# Mutations in a minibinder designed against TBC1D23

The target is TBC1D23 from Flustrina, possibly a single domain of the protein.

Target sequence: MDKSKRRQLYTRDSTAQLMALGSSGMTDERSEIGTVMLLKDISESKSTRFHCDCEHVKDSEQLIPSYLVVTDKYLYVLRMTEQENRYIVKLRRQISTIMKITKKARAPDVIKIEYGSRDQTDTHITDTDKFRIPKKADTFIHVLKSIRSSPSPPRSST

Starting binder sequence: MKLRDDETYTMSLLAIKIKDDLYDVEIELVNDNGDKYVLDADIPAKDFSLSEFNLDEGDTVQYFGSEDEDVLKVADKIIDEYEKKLQ

In silico complex, binder last:
């Protein structure tokens, strides 16, 4: 197989999807920040693919108790409130912008995620998150990989 | 051979640092129908030009997409070796 043709074979569809989603993803994050999510609603939603307790690791290495929710399109980082099972949205990331996920062998519960923006010619890392996810880090990565790698996820049920 | 000239694929790459001079690399290719093809190889560090300077033995990095030239170079090497074995 001609190497130049091969490169077209596996750069084309992923590139087009990422560019379209990256542009639109810049417009909507603020509309959900600060809103309330209830655990019951998270658990019962058809769009929820994964959720768990975690610690959000700040640049200072401070660990902030948090809650992760993965949907078909978004990764949410939620903060605890005084009421059990009631959370406030701190961050929303588009899963389609995830460029790479790193796990260190010496800290297998800790996951670093780097997000990118693509503008036709270049990919730029725009954000980085680090989470500590006891016991479920591998499951979390597998779920993100499944969503991120799917070119057009089918409807889950009728 | 499962790779076809008339199909397009979404590619992802998983790298595990085995030791300072060696990576275990797996690529996954997904076509428009969702069919998955997985290829593996051990890749010497001199041929693994991805810029991950802080990796230790056992560390893993999952890359997505085909826009990174260094990721493409590694994937090309794996596919080339696979195609040689089929001849």
């Amino acid at each position: 197989m001609d190497k130049s043709k091969r490169r077209q074979l596996y750069t084309r569809d992923s590139t087009a999807q990422l560019m379209a989603l990256g542009s639109s993803g810049m417009t909507d994050e603020r509309s959900e920040i600060g809103t309330v999510m209830l655990l019951k609603d998270i658990s019962e939603s058809k769009s929820t693919r994964f959720h768990c307790d975690c610690e959000h690791v700040k640049d200072s290495e401070q660990l902030i108790p948090s809650y992760l929710v993965v949907t078909d399109k978004y990764l949410y980082v939620l903060r605890m409130t005084e009421q059990e099972n009631r959370y406030i949205v701190k961050l929303r990331r588009q899963i389609s912008t995830i460029m790479k996920i790193t796990k260190k062998a010496r800290a297998p519960d800790v996951i670093k995620i780097e997000y990118g923006s693509r503008d036709q010619t270049d990919t730029h890392i725009t954000d980085t998150d680090k989470f500590r996810i006891p016991k479920k880090a591998d499951t979390f990565i597998h779920v993100l990989k499944s969503i991120r790698s799917s070119p057009s996820p089918p409807r889950s049920s009728t | 051979m499962k790779l076809r000239d008339d199909e397009t694929y979404t590619m992802s790459l998983l790298a595990i640092k085995i030791k300072d001079d060696l990576y275990d690399v797996e690529i996954e290719l997904v076509n428009d129908n969702g069919d998955k093809y997985v290829l593996d190889a051990d890749i010497p560090a001199k041929d693994f030009s991805l810029s991950e300077f802080n990796l230790d033995e056992g560390d893993t990095v999952q890359y997505f997409g085909s826009e990174d030239e260094d990721v493409l170079k590694v994937a090309d090497k794996i596919i080339d070796e696979y195609e040689k074995k089929l001849q």

All structures and effects on binding described here are computed, not measured.

## 1. D59E+F64R

With D59E+F64R, binding is expected to decrease relative to the starting design. Both positions lie in the binder's fourth strand. D59 forms a salt bridge with target K104 and a hydrogen bond to the backbone of A105. F64 rests against target I98, I101, K145 and R148 and pairs with the backbone of M99. The binder now docks differently, and neither new residue keeps a stable contact. Arginine plausibly suits a site of hydrophobic and positive residues poorly, although D59E may also contribute.

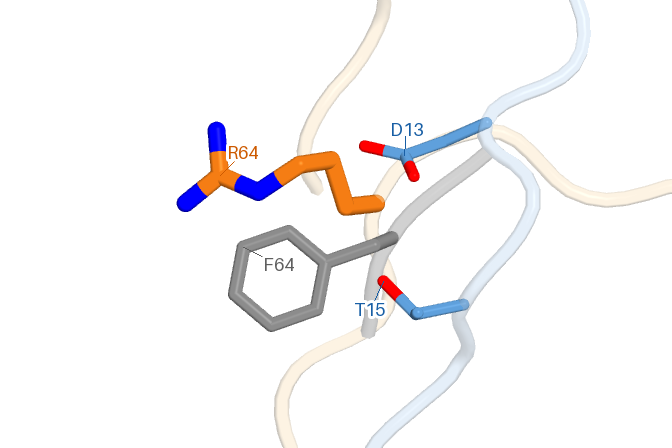
F64R near target D13 and T15, with the old binder superposed on the new pose; the old side chain is gray, the new one orange and target residues blue. Here and below, any dashes link polar atoms that lie close in one sampled model; a bond that most other predictions lack is treated as absent in the text.

## 2. E7L+E26D+F64V

The predicted effect of E7L+E26D+F64V is a large reduction in binding. No reliable complex emerges. In the starting design, binder loop residue E7 only grazes target L9, and E26, in the second strand, only grazes target K145. F64 is far more engaged, so losing its broad ring is the likeliest cause, though the mutations are not tested separately.

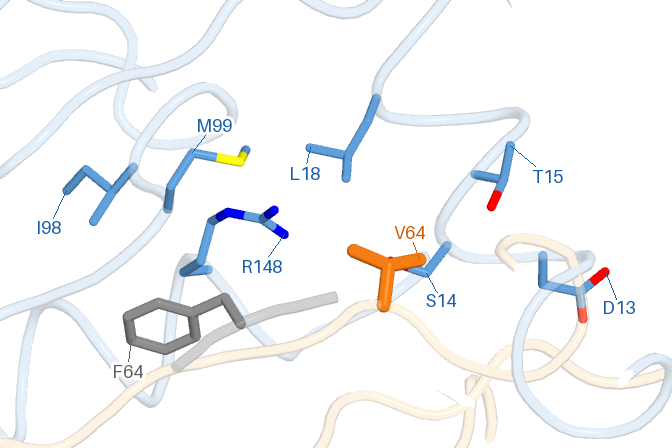
F64V superposed on the earlier pose, with target residues including I98, M99 and R148.

## 3. Q62D

With Q62D, the binder is predicted to hold the target much less firmly. Q62, in the fourth strand, hydrogen-bonds backbone to backbone with target I101 and lies against K145. The variant has no dependable docked arrangement. Aspartate might seem a good partner for that lysine, but it is short, favors strands poorly and is costly to shield from water beside an isoleucine. Any of these properties could disturb the pairing.

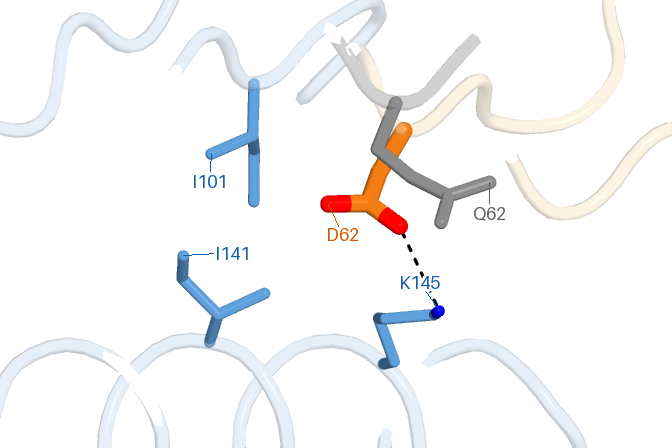
Q62D with target I101, I141 and K145.

## 4. Y9I+E52L

Y9I+E52L pushes predicted binding sharply downward. Both are loop positions in the binder. Y9 makes a backbone hydrogen bond with target L9, while E52 forms a salt bridge with target K100, despite lying near the like-charged E114. Leucine cannot keep that bridge, and the branched isoleucine may reshape the loop. The model finds no convincing placement for the binder, and either mutation could be responsible.

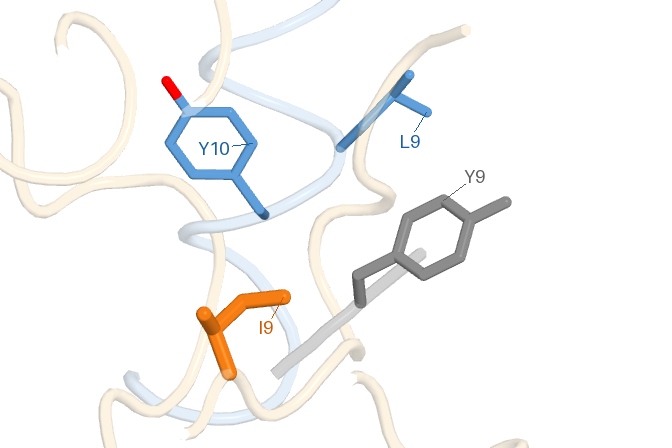
Y9I superposed on the earlier pose, with target L9 and Y10.

## 5. A75L

The helix mutation A75L in the binder greatly weakens modelled binding. A75 just brushes target Y10, and with leucine the binder's position becomes uncertain. The larger side chain may crowd that tyrosine or disturb how the helix sits on the rest of the binder. A light contact does not necessarily mean there is room to fill.

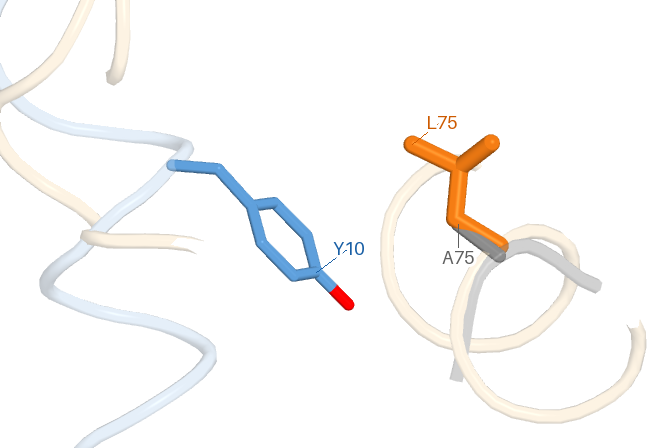
A75L superposed on the earlier pose, with target Y10.

## 6. Q62L

Q62L is expected to improve binding. Leucine keeps the backbone hydrogen bond to target I101 and the contact with K145, and also nestles against I101. Elsewhere, binder E26 gains a salt bridge with target K145. Taken with Q62D, this suggests that the site prefers a nonpolar side chain, which suits both the isoleucine and the hydrocarbon stem of the lysine. Q62L is carried forward as the best design so far.

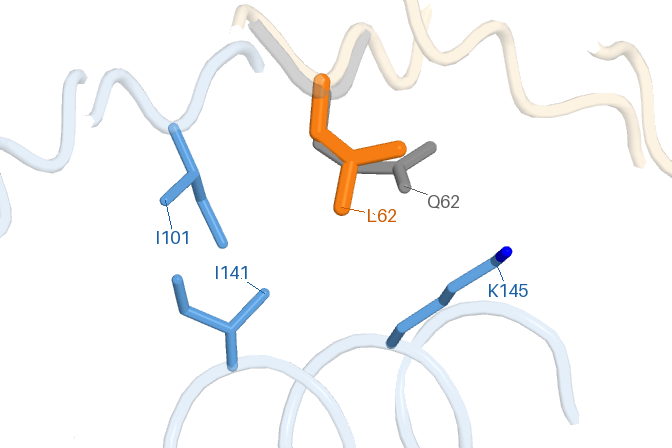
Q62L with target I101, I141 and K145.

## 7. M11D+D32M

Once M11D+D32M is added, binding is expected to fall below that of the best design so far. Binder M11, in the first strand, has no persistent contact in that design, whereas D11 forms a salt bridge with target R148. Loop position 32 trades a glancing contact with target P151 for one with D13.

Binder L13, G65 and A75 gain contacts with target K145, R118 and Y10, respectively. However, binder E52, L62 and F64 stop packing against target K100, I101 and K145, respectively. The gains apparently fail to offset this looser fit around the fourth strand.

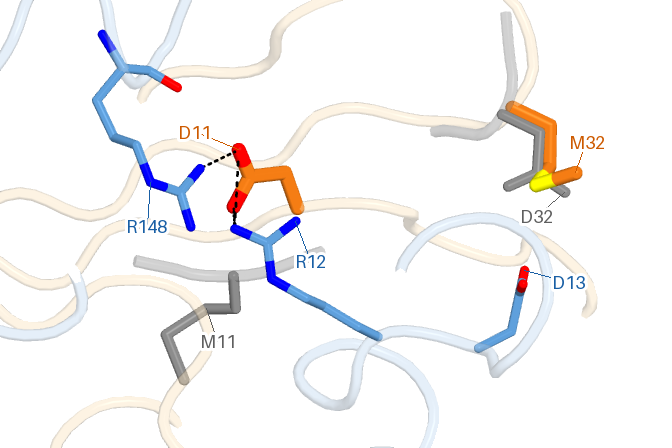
M11D+D32M with target R12, D13 and R148, the old binder superposed on the new pose.

## 8. Y9F+D59W

The computed effect of Y9F+D59W is a steep drop in binding. Binder Y9 leans on target L9 and bonds to its backbone, and phenylalanine removes only the hydroxyl. D59W is more drastic, putting a bulky, neutral ring in place of the carboxylate that pairs with target K104. It is the more obvious suspect, but no trustworthy complex is obtained and Y9F cannot be excluded.

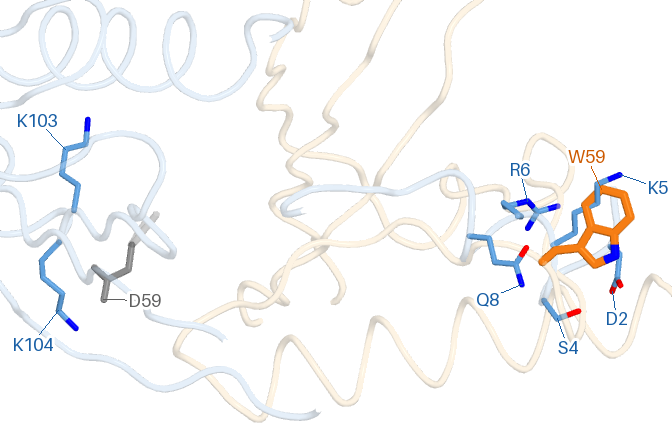
D59W superposed on the earlier pose, with target residues including K103 and K104.

## 9. L3I

With L3I, the binder is predicted to grip the target less firmly. L3, in the binder's N-terminal loop, makes only marginal contact with target M1, and isoleucine makes no lasting contact. Binder E28 meanwhile gains a hydrogen bond to target S149. These small changes do not explain the decline.

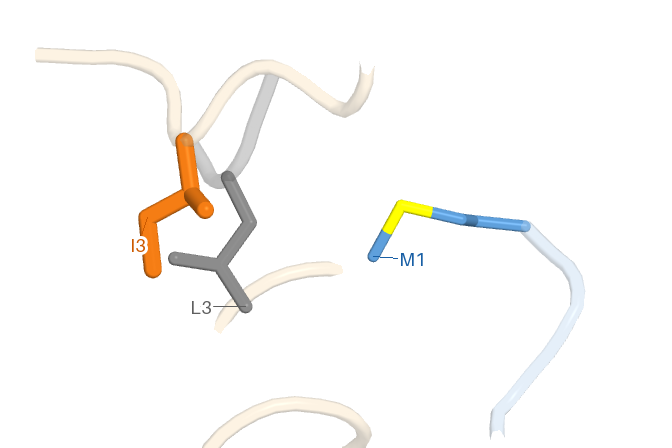
L3I with target M1.

## 10. L62I+V74E

L62I+V74E moves predicted binding upward. I62 retains the backbone bond to target I101 but gives up leucine's packing against I101 and K145, and binder E52 no longer packs against target K100. Position 74, in the binder's helix, stays clear of the target as either residue.

The contacts therefore do not account for the gain. Isoleucine's preference for strands may steady the pairing, or the added negative charge may suit this lysine- and arginine-rich target. Both mutations are kept in the new best design so far.

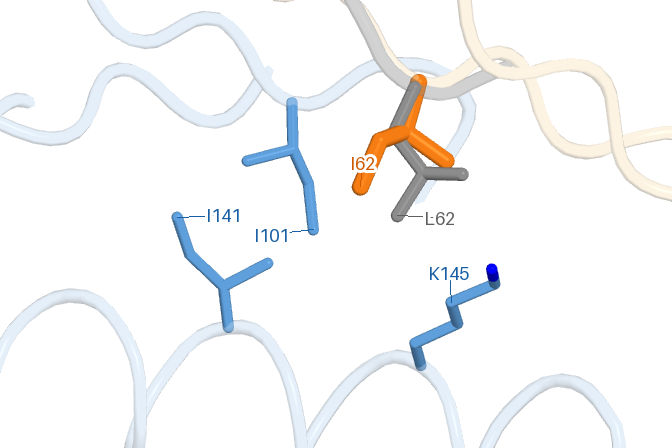
L62I with target I101, I141 and K145.

## 11. D5W+F64E+D80V

The triple mutation D5W+F64E+D80V in the binder strongly weakens predicted binding. Loop residue D5 loses its salt bridge with target K5, and helix residue D80 loses its bridge with target R6. Neither replacement engages the target. E64 keeps the backbone bond to target M99, still lies against I98 and R148, and gains a salt bridge and a hydrogen bond with R148. It loses the ring's packing against M99, I101 and K145. The new charge pair seems unable to repay the combined losses.

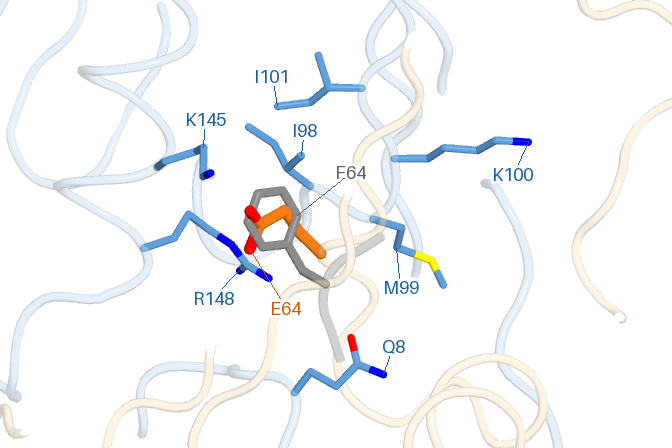
F64E with target residues including I98, M99, I101, K145 and R148.

## 12. G34I+G58L

G34I+G58L is expected to weaken binding severely. Binder G34, in the third strand, skims target P151, and G58, in the fourth, skims target A105. The variant yields no well-defined complex. Glycine permits close approaches and backbone angles that larger residues do not, so either replacement could clash with the target or strain the binder's fold.

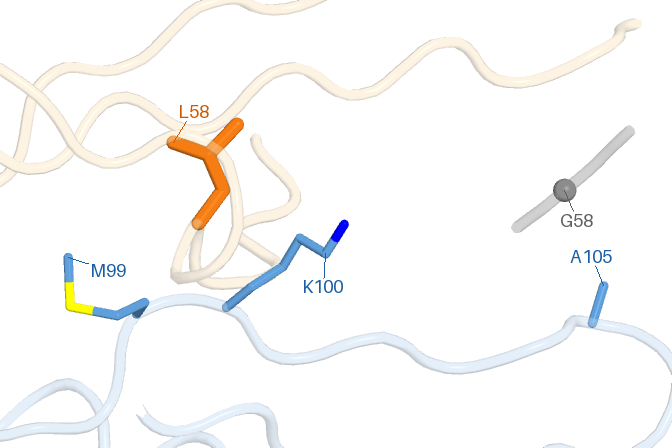
G58L superposed on the earlier pose, with target M99, K100 and A105.

## 13. Y9W

With Y9W, binding is expected to fall far below that of the best design so far. In that design, binder Y9 only lightly touches target L9 and Y10, yet tryptophan leaves the docking unresolved. This single mutation shows that the loop position is sensitive. Its slight contacts do not reveal why, though the larger ring may not fit.

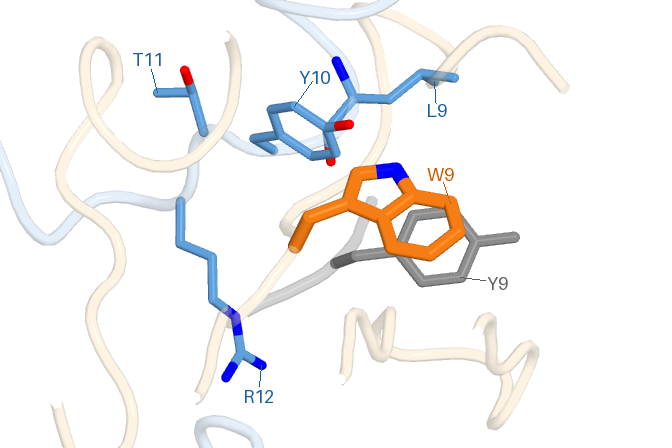
Y9W superposed on the earlier pose, with target L9, Y10, T11 and R12.

## 14. F53D+T60V+D80N

The predicted effect of F53D+T60V+D80N is to boost binding. In the fourth strand, V60 keeps threonine's backbone hydrogen bond with target K103 and adds packing against that lysine, plausibly because a methyl group suits its stem better than a hydroxyl does. In the helix, N80 exchanges the salt bridge with target R6 for a contact with K3. Loop position 53 has no regular target contact before or after, but it adds negative charge. No mutation can be credited alone, and all three pass into the best design so far.

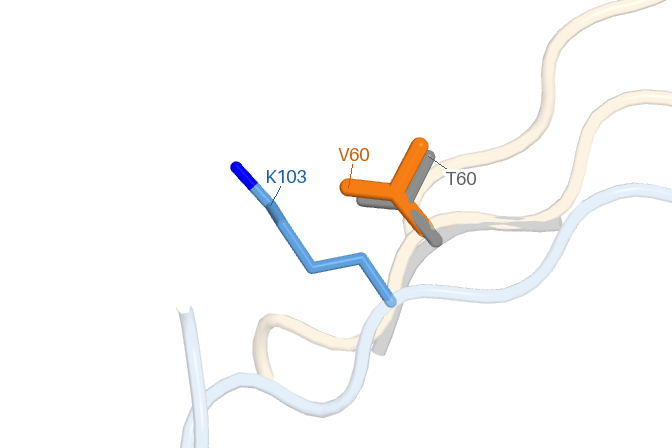
T60V with target K103.

## 15. K77R

K77R lowers predicted binding. Neither lysine nor arginine at this position in the binder's helix engages the target, and the charge is unchanged. Elsewhere, the salt bridge with target K100 passes from binder E52 to D53. The contacts offer no clear reason for the loss.

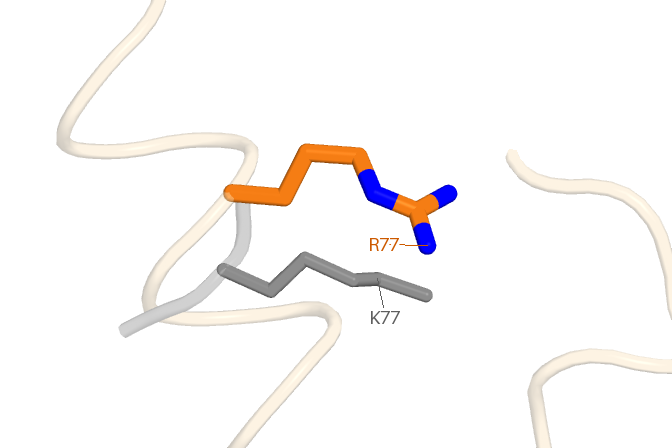
K77R, with no target residue close enough to be drawn.

## 16. Y63L+G65L

The double mutation Y63L+G65L in the binder markedly weakens modelled binding. L63, in the fourth strand, lies against target K100 as the tyrosine does. Loop position 65 shifts from grazing target Y10 to grazing T11. Binder E28 and D53 gain salt bridges with target K145 and K100, respectively, while binder D56 loses its bridge with K104. These exchanges hardly explain so large a drop. Losing the aromatic ring, or the flexible glycine beside F64, may matter more.

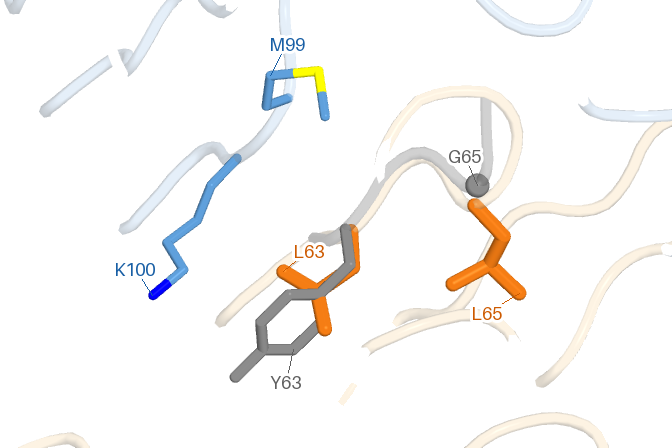
Y63L+G65L with target M99 and K100.

## Final design and the target's preferences

Design 14 is the best overall. It carries F53D, T60V, Q62I, V74E and D80N relative to the start, is predicted to bind far better, and has a confidently modelled interface.

Final binder sequence: MKLRDDETYTMSLLAIKIKDDLYDVEIELVNDNGDKYVLDADIPAKDFSLSEDNLDEGDVVIYFGSEDEDVLKEADKIINEYEKKLQ

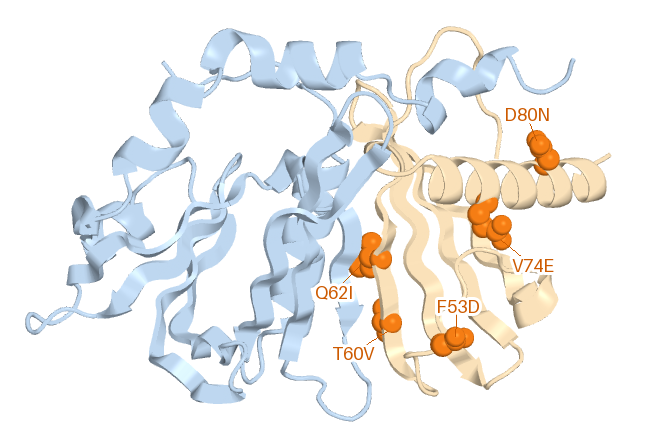
The final complex, with the target pale blue, the binder pale orange and side chains that differ from the start shown as orange spheres.

The predictions favor a binder strand that pairs with the target's strand, through backbone bonds from V60, I62 and F64 to target K103, I101 and M99. Nonpolar side chains suit this stretch: valine at 60, isoleucine or leucine at 62 and phenylalanine at 64, where the ring covers target I98, M99, I101, K145 and R148. Binder V61 and Y63 rest against target K100.

Around this strand, the models favor acidic partners for the target's lysines: binder E26 for K145, E52 for K100, and D56 and D59 for K104. At the edges, binder Y9 meets target L9, L72 meets Y10, and the S66–E67 loop hydrogen-bonds to target R148, R118 and T123.

The predictions disfavor aspartate at binder position 62, leucine at 75 and tryptophan at 9, and even the conservative L3I and K77R. Replacing F64, D59 or the glycines at 34, 58 and 65 also appears risky, although these are tested only in combinations. A new salt bridge is not in itself a sign of better predicted binding, particularly when it comes with lost packing along the paired strands.